A tyrosine on one helix of the target, a bacterial thiamine-binding protein domain-containing protein, lay against both a proline and a phenylalanine of the starting 72-residue minibinder. Every structure and outcome described here was computed, and none came from a measurement.

Target sequence: MNANVAIQVLPNVTDDAEVVRIVDEVLDYIKASGYKYYVGPSETSIEGDYEGLMEIVKQCQYIAVKAGCDKVYTYVKITYAPEEKILTIDEKVTKHHQN

Starting binder: GMSRAEMRRLIELLRRDFPGAARPADVLERGLEEDLEPGSEEAEASRRARRRALDFVLRNYADDPAMVRFLQ

Predicted structure:
């Protein structure tokens, strides 16, 4: 594993129910991708190989548009370390729950 | 229940005609190739991942003519 991303997909629609529906379709793709993920309140964290993660980021945007918005704002934080270990999602989350 | 042969045909269809399903197709293919201890946590996780991949594919592409032909 040499990368992780945190992604937030913001469909440009005004109906809150439509926002939720479109985001849920994006989340369904992430869940179906086979990559380890964690759904947070604002963003979803995904870990794996860099090339696979960039494909996932790309597809998330395509899915949002196909689901019913004509514009999506996508915010992505990327950690890329081909030669070093990156903290896993479990390692980050576990330290906040060990008290 | 889909047979192994049917699953291989589905994976081939996904890779040929549905580029957005490449990652789910990889999940399904790993399920055909792995040999995990029944009842293990790894086997349970694999089964969940394959279910999600298959559900995603069927839900998102059910109306595409190529998928309709495959499902018939």
């Amino acid at each position: 594993m040499n990368a992780n991303v945190a992604i937030q997909v913001l469909p440009n629609v005004t109906d809150d129910a439509e926002v939720v529906r479109i985001v849920d379709e994006v989340l369904d793709y992430i869940k179906a991708s086979g990559y380890k993920y964690y759904v947070g309140p604002s963003e979803t964290s995904i870990e794996g190989d860099y090339e696979g993660l960039m494909e996932i980021v790309k597809q998330c945007q395509y899915i949002a548009v196909k689901a019913g918005c004509d514009k999506v704002y996508t915010y992505v934080k990327i950690t890329y370390a081909p030669e070093e270990k990156i903290l896993t999602i479990d390692e980050k989350v576990t330290k906040h729950h060990q008290n | 229940g889909m047979s192994r042969a049917e699953m291989r045909r589905l994976i081939e269809l996904l890779r040929r005609d549905f580029p957005g399903a490449a990652r789910p197709a990889d999940v399904l293919e790993r399920g055909l190739e792995e040999d995990l201890e029944p009842g293990s946590e790894e086997a349970e996780a694999s089964r969940r991942a394959r279910r999600r991949a298959l559900d995603f594919v069927l839900r998102n592409y059910a109306d595409d003519p190529a998928m309709v032909r495959f499902l018939q």

Each trial made one mutation in the parent, meaning the best design so far.

## Trial 1: Arg23 to Leu

Arg23, on the binder's second helix, rested against target Ser33 and Tyr35. With leucine there, the design underperformed the parent in silico by a wide margin. No reliable bound arrangement emerged, suggesting that a purely hydrocarbon side chain could not replace arginine's polar one.

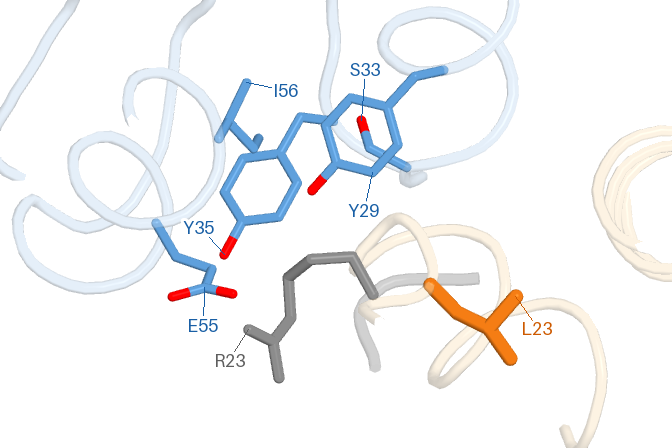
Binder Arg23 (gray) to Leu (orange), overlaid on the parent's pose, with target Tyr29, Ser33, Tyr35, Glu55 and Ile56 in blue. Dashes in these pictures mark polar contacts in a single prediction; a bond that most other predictions lack is treated as absent in the text.

## Trial 2: Pro24 to Gly

The neighboring binder residue, Pro24, lay against target Tyr29 and Ala32. The glycine variant greatly underperformed in silico and could not be placed with confidence. Removing the ring probably cost both a compact nonpolar contact and backbone rigidity.

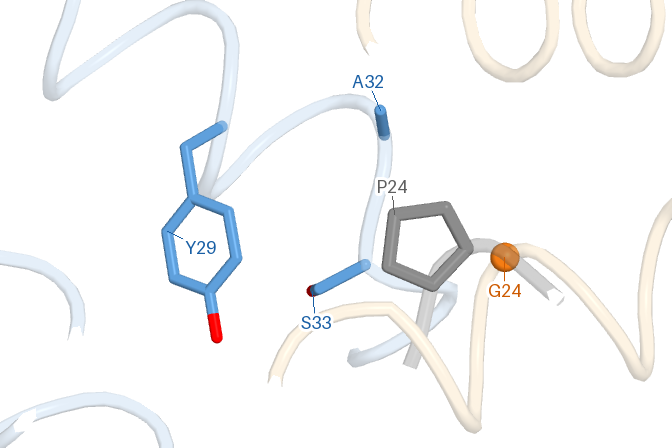
Binder Pro24 to Gly, with target Tyr29, Ala32 and Ser33.

## Trial 3: Ala53 to Val

On the binder's third helix, Ala53 only grazed target Ala32. Valine left the design about level with the parent and was not kept. It made fuller contact with Ala32, but binder Arg52 lost its hydrogen bond to target Tyr37, so the changes may have offset each other.

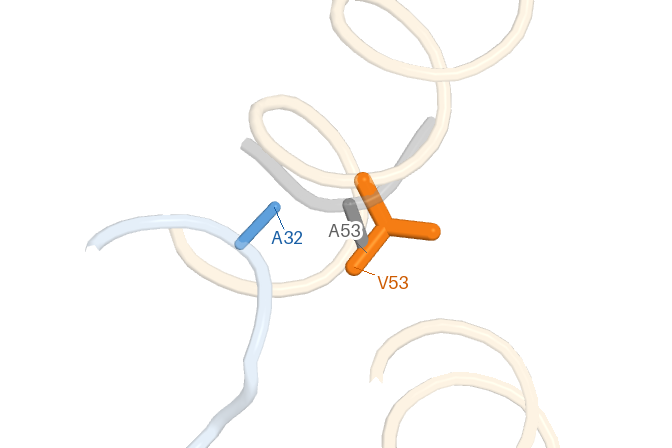
Binder Ala53 to Val, beside target Ala32.

## Trial 4: Arg23 to Val

Valine replaced binder Arg23, which touched target Ser33 and Tyr35. This mutation underperformed severely in silico, leaving no dependable model of the complex. Valine is short, nonpolar and branched close to the backbone, which helices tend to disfavor; any of these traits may have mattered.

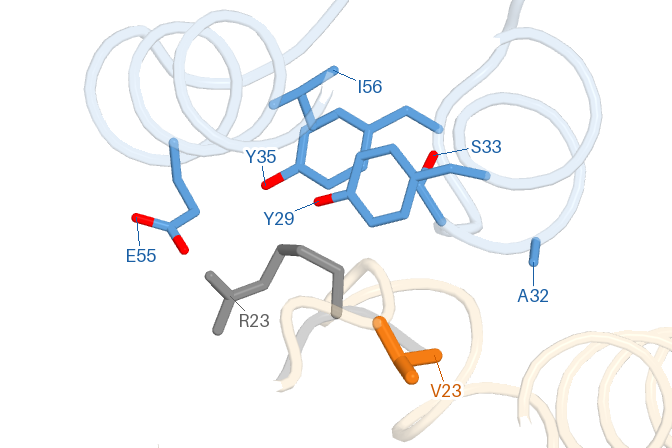
Binder Arg23 to Val, overlaid on the parent's pose near target Ser33, Tyr35 and Ile56.

## Trial 5: Pro24 to Tyr

Binder Pro24, seated on target Tyr29 and Ala32, became tyrosine. In silico, the variant underperformed the parent heavily. Its placement was uncertain, perhaps because a large aromatic side chain did not fit where proline's small ring had been.

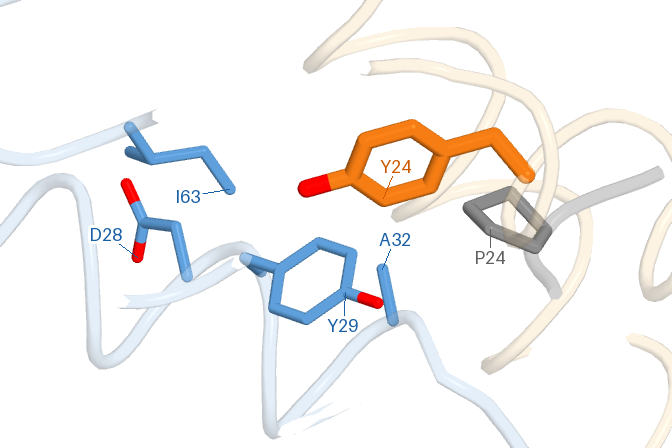
Binder Pro24 to Tyr, with target Asp28, Tyr29, Ala32 and Ile63.

## Trial 6: Val27 to Met

Val27, on the binder's second helix, brushed target Ala32, Ser33 and Gly34, where a helix runs into a loop. Methionine performed much like the parent, which was retained. The new side chain settled on Gly34, binder Ala53 gained contact with target Ala32, and binder Arg59 formed a salt bridge with target Glu25. Binder Phe56, however, lost target Ile63. Added contacts did not guarantee a better prediction.

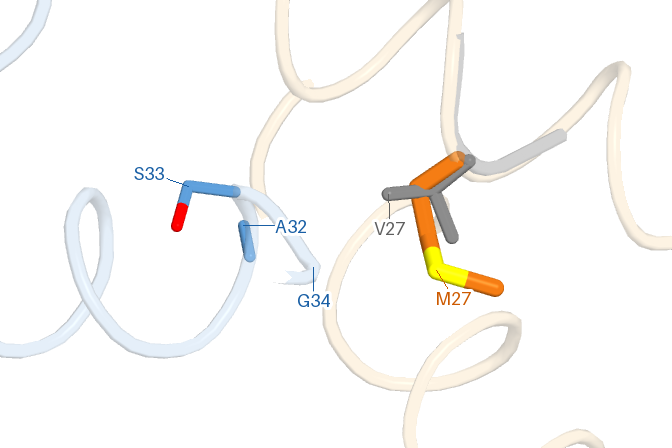
Binder Val27 to Met, with target Ala32, Ser33 and Gly34.

## Trial 7: Met7 to Thr

Met7, on the binder's first helix, had no lasting contact with the target. Threonine made essentially no difference in silico and was not carried forward. It too stayed clear of the target, which likely explains the indifference.

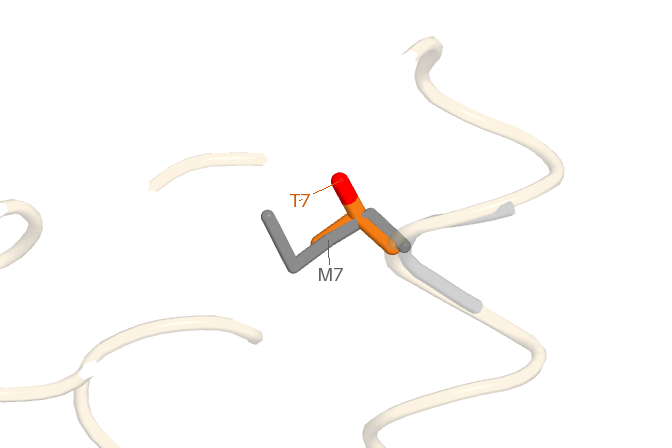
Binder Met7 to Thr, with no target residue near enough to draw.

## Trial 8: Arg23 to Phe

An aromatic ring took the place of binder Arg23 beside target Ser33 and Tyr35. The design underperformed sharply in silico, and no convincing complex was predicted. Nonpolar residues of quite different shapes had now fared alike, pointing toward a need for polar groups here.

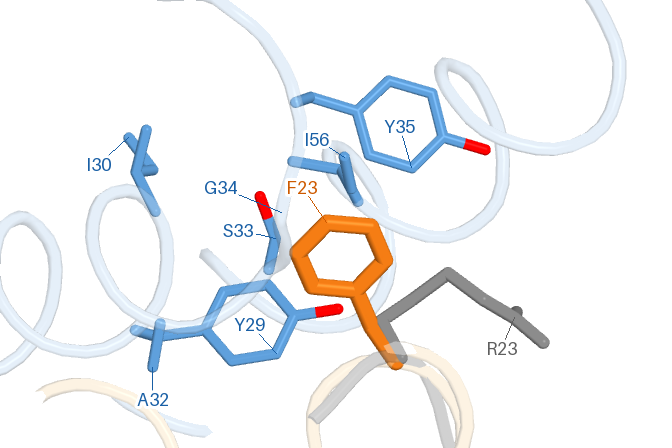
Binder Arg23 to Phe, overlaid on the parent's pose near target Tyr29, Ser33, Tyr35 and Ile56.

## Trial 9: Ala53 to Arg

Binder Ala53, in slight contact with target Ala32, was mutated to arginine. The result underperformed the parent greatly in silico and had no trustworthy docked position. Since valine had been tolerated, arginine's length, or its positive charge near target Lys31, may have been the difficulty.

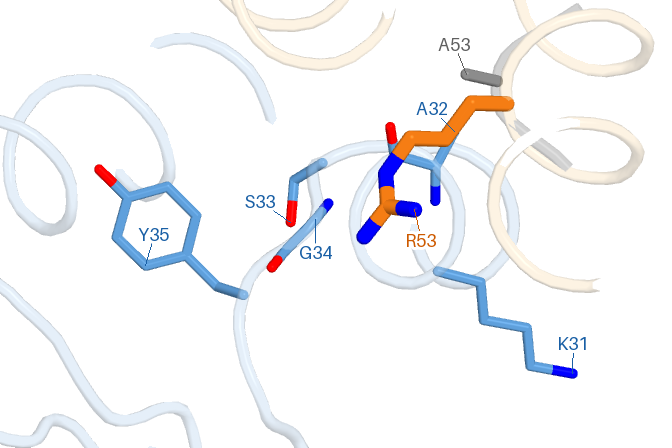
Binder Ala53 to Arg, overlaid on the parent's pose near target Lys31, Ala32 and Ser33.

## Trial 10: Arg52 to Lys

Arg52, on the binder's third helix, leaned on target Lys31 and hydrogen-bonded to Tyr37 on a target strand. The lysine variant outperformed the parent in silico and became the new parent. Lys52 kept both contacts, while binder Arg59 gained a salt bridge to target Glu25. A slimmer side chain of the same charge may have let the helix settle better, although that bridge had also appeared in trial 6 without a net benefit.

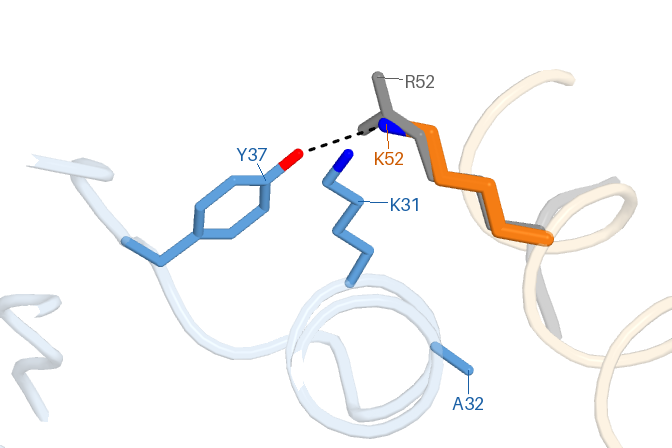
Binder Arg52 to Lys, with target Lys31, Ala32 and Tyr37.

## Trial 11: Phe56 to Trp

One helical turn along, binder Phe56 covered target Asp28, Tyr29, Ala32 and Ile63. With tryptophan, the design outperformed its parent in silico, and the mutation was carried forward alongside Lys52. Trp56 kept the contacts with Asp28, Tyr29 and Ala32 but gave up Ile63, and binder Arg23 now reached target Glu55. The broader ring plausibly fitted the helix face around Tyr29 better.

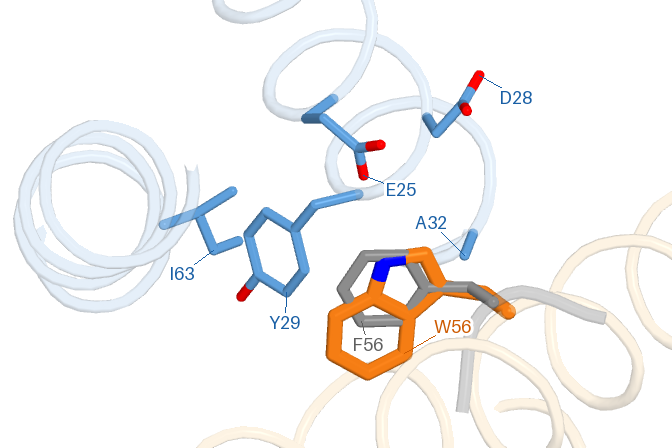
Binder Phe56 to Trp, with target Asp28, Tyr29, Ala32 and Ile63.

## Trial 12: Arg23 to Leu

Leucine was tried in the updated parent, where binder Arg23 touched target Ser33, Tyr35 and Glu55. It underperformed badly in silico, again without a credible bound position. The changes on the third helix apparently could not compensate for a nonpolar residue here.

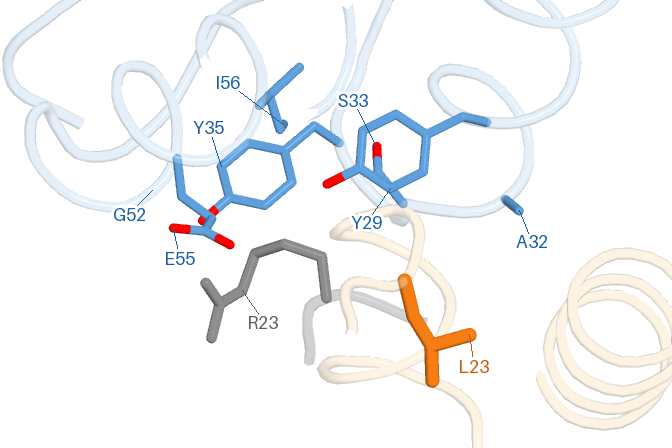
Binder Arg23 to Leu, overlaid on the parent's pose near target Ser33, Tyr35, Gly52 and Glu55.

## Trial 13: Pro24 to Leu

Binder Pro24, still against target Tyr29 and Ala32, was exchanged for leucine. By a large margin, the variant underperformed in silico. Leu24 touched the same residues, but the surroundings shifted. Binder Arg23 gained a hydrogen bond to the backbone of target Ser33, and binder Val27 and Lys52 gained contacts with target Ser33 and Ala32, respectively. Meanwhile Arg23 lost target Glu55, and binder Trp56 lost Ala32. Proline's particular shape may have set how both helices met the target.

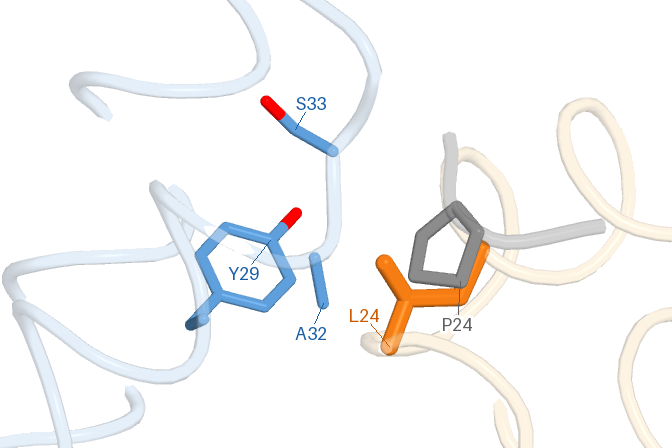
Binder Pro24 to Leu, with target Tyr29, Ala32 and Ser33.

## Trial 14: Gly20 to Gln

Gly20, in a binder loop, skimmed target Tyr29 and Gln59. Glutamine there underperformed the parent markedly in silico. It rested on Gln59, but binder Arg59 lost its salt bridge to target Glu25, and the backbone of binder Asn60 lost a hydrogen bond to target Lys66. Adding a side chain may have reshaped the loop or tilted the binder.

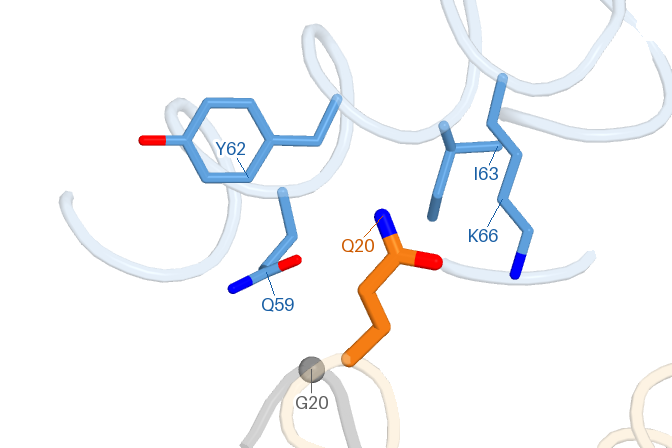
Binder Gly20 to Gln, with target Gln59, Tyr62, Ile63 and Lys66.

## Trial 15: Pro19 to Thr

In the same loop, binder Pro19 made glancing contact with target Glu55 and Gln59. Threonine roughly matched the parent in silico and was not adopted. It only brushed Glu55, and binder Lys52 lost its hydrogen bond to target Tyr37, suggesting that neither this proline nor that bond was essential.

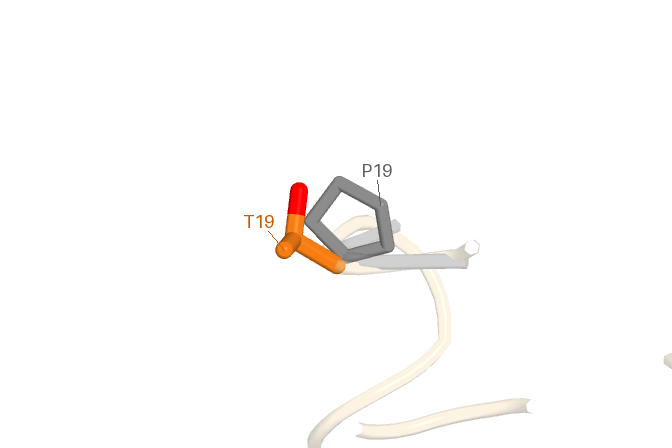
Binder Pro19 to Thr, with no target residue close enough to show.

## Trial 16: Arg23 to His

Histidine replaced binder Arg23 against target Ser33, Tyr35 and Glu55. This design outperformed the parent in silico and took its place. His23 kept those contacts, added target Gly52 and Ile56, and hydrogen-bonded to the backbone of Gly52. Its compact ring probably suited the site by combining close packing with a hydrogen-bonding nitrogen, which the side chains of leucine, valine and phenylalanine lack.

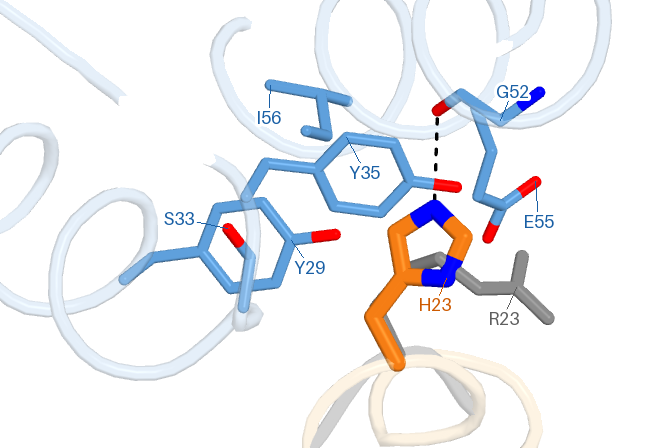
Binder Arg23 to His, with target Ser33, Tyr35, Gly52, Glu55 and Ile56.

## Trial 17: Trp56 to Lys

Binder Trp56, lying across target Asp28, Tyr29 and Ala32, became lysine. The mutation underperformed drastically in silico, and the binder could not be positioned reliably. Any attraction to the nearby acidic residues seemingly failed to replace a broad aromatic surface.

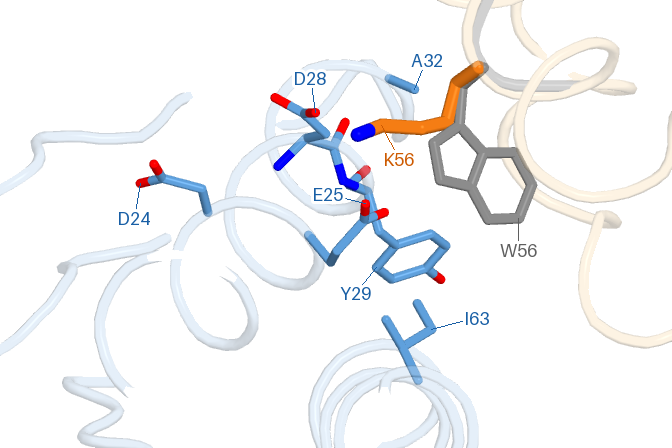
Binder Trp56 to Lys, overlaid on the parent's pose near target Glu25, Asp28, Tyr29 and Ala32.

## Trial 18: Val27 to Glu

Glutamate was substituted for binder Val27, which lightly touched target Ala32, Ser33 and Gly34. In silico it underperformed the parent severely, giving no well-defined complex. As methionine had been tolerated, the likelier problem was a negative charge partly shielded from water, with no positive partner among those residues.

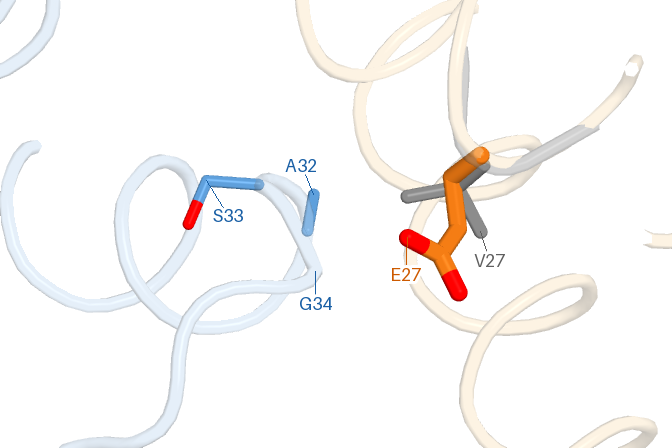
Binder Val27 to Glu, overlaid on the parent's pose near target Ala32, Ser33 and Gly34.

## Trial 19: His23 to Pro

Binder His23 nestled among target Ser33, Tyr35, Gly52, Glu55 and Ile56, hydrogen-bonded to the Gly52 backbone. The proline variant greatly underperformed in silico, with its binding position unresolved. Proline cannot supply that side-chain hydrogen bond, and it may also have distorted the helix next to binder Pro24.

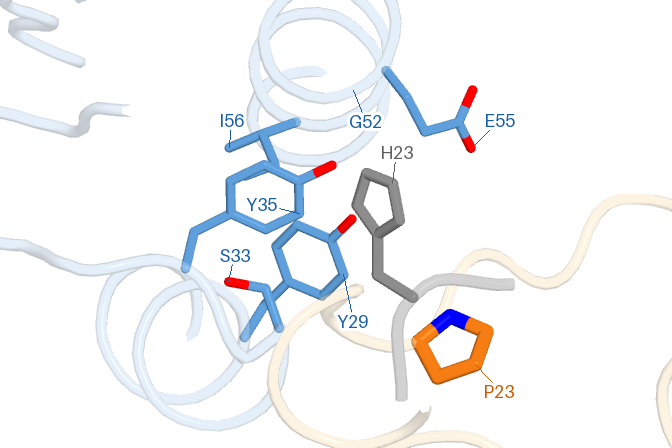
Binder His23 to Pro, overlaid on the parent's pose near target Ser33, Tyr35, Gly52, Glu55 and Ile56.

## What the predictions favored

The best design came from trial 16 and combined Arg52 to Lys, Phe56 to Trp and Arg23 to His. It far outperformed the starting binder in silico, and its interface was predicted with confidence.

Final binder: GMSRAEMRRLIELLRRDFPGAAHPADVLERGLEEDLEPGSEEAEASRRARRKALDWVLRNYADDPAMVRFLQ

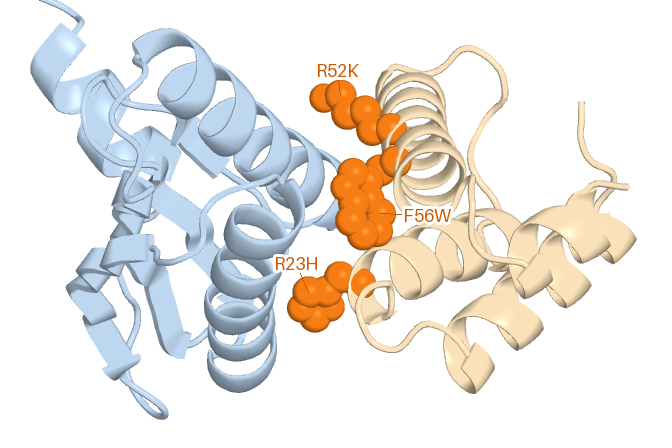
The whole final complex, with the target pale blue, the binder pale orange and the mutated side chains His23, Lys52 and Trp56 as orange spheres.

On the binder's second helix, the predictions favored a side chain at position 23 that could both pack and hydrogen-bond. Histidine was the best tried, bridging target Ser33 and Tyr35 to the helix bearing Gly52, Glu55 and Ile56. Position 24 called for proline against target Tyr29 and Ala32.

On the third helix, they favored a broad aromatic at position 56, preferably tryptophan, over target Asp28, Tyr29 and Ala32. Lysine was preferred at position 52, against target Lys31; its hydrogen bond to Tyr37 was not a steady feature of the final model. Binder Arg59 formed salt bridges with target Glu25 and Asp28, and the binder's Asn60 backbone hydrogen-bonded to target Lys66, though neither position was tested by mutation.

The predictions argued against nonpolar residues or proline at binder position 23, against replacing Pro24, and against glutamine in place of Gly20. They also disfavored each new charge tried around target Ala32: glutamate at binder position 27, arginine at 53 and lysine at 56. Somewhat larger nonpolar residues at 27 and 53 were tolerated but brought no predicted gain.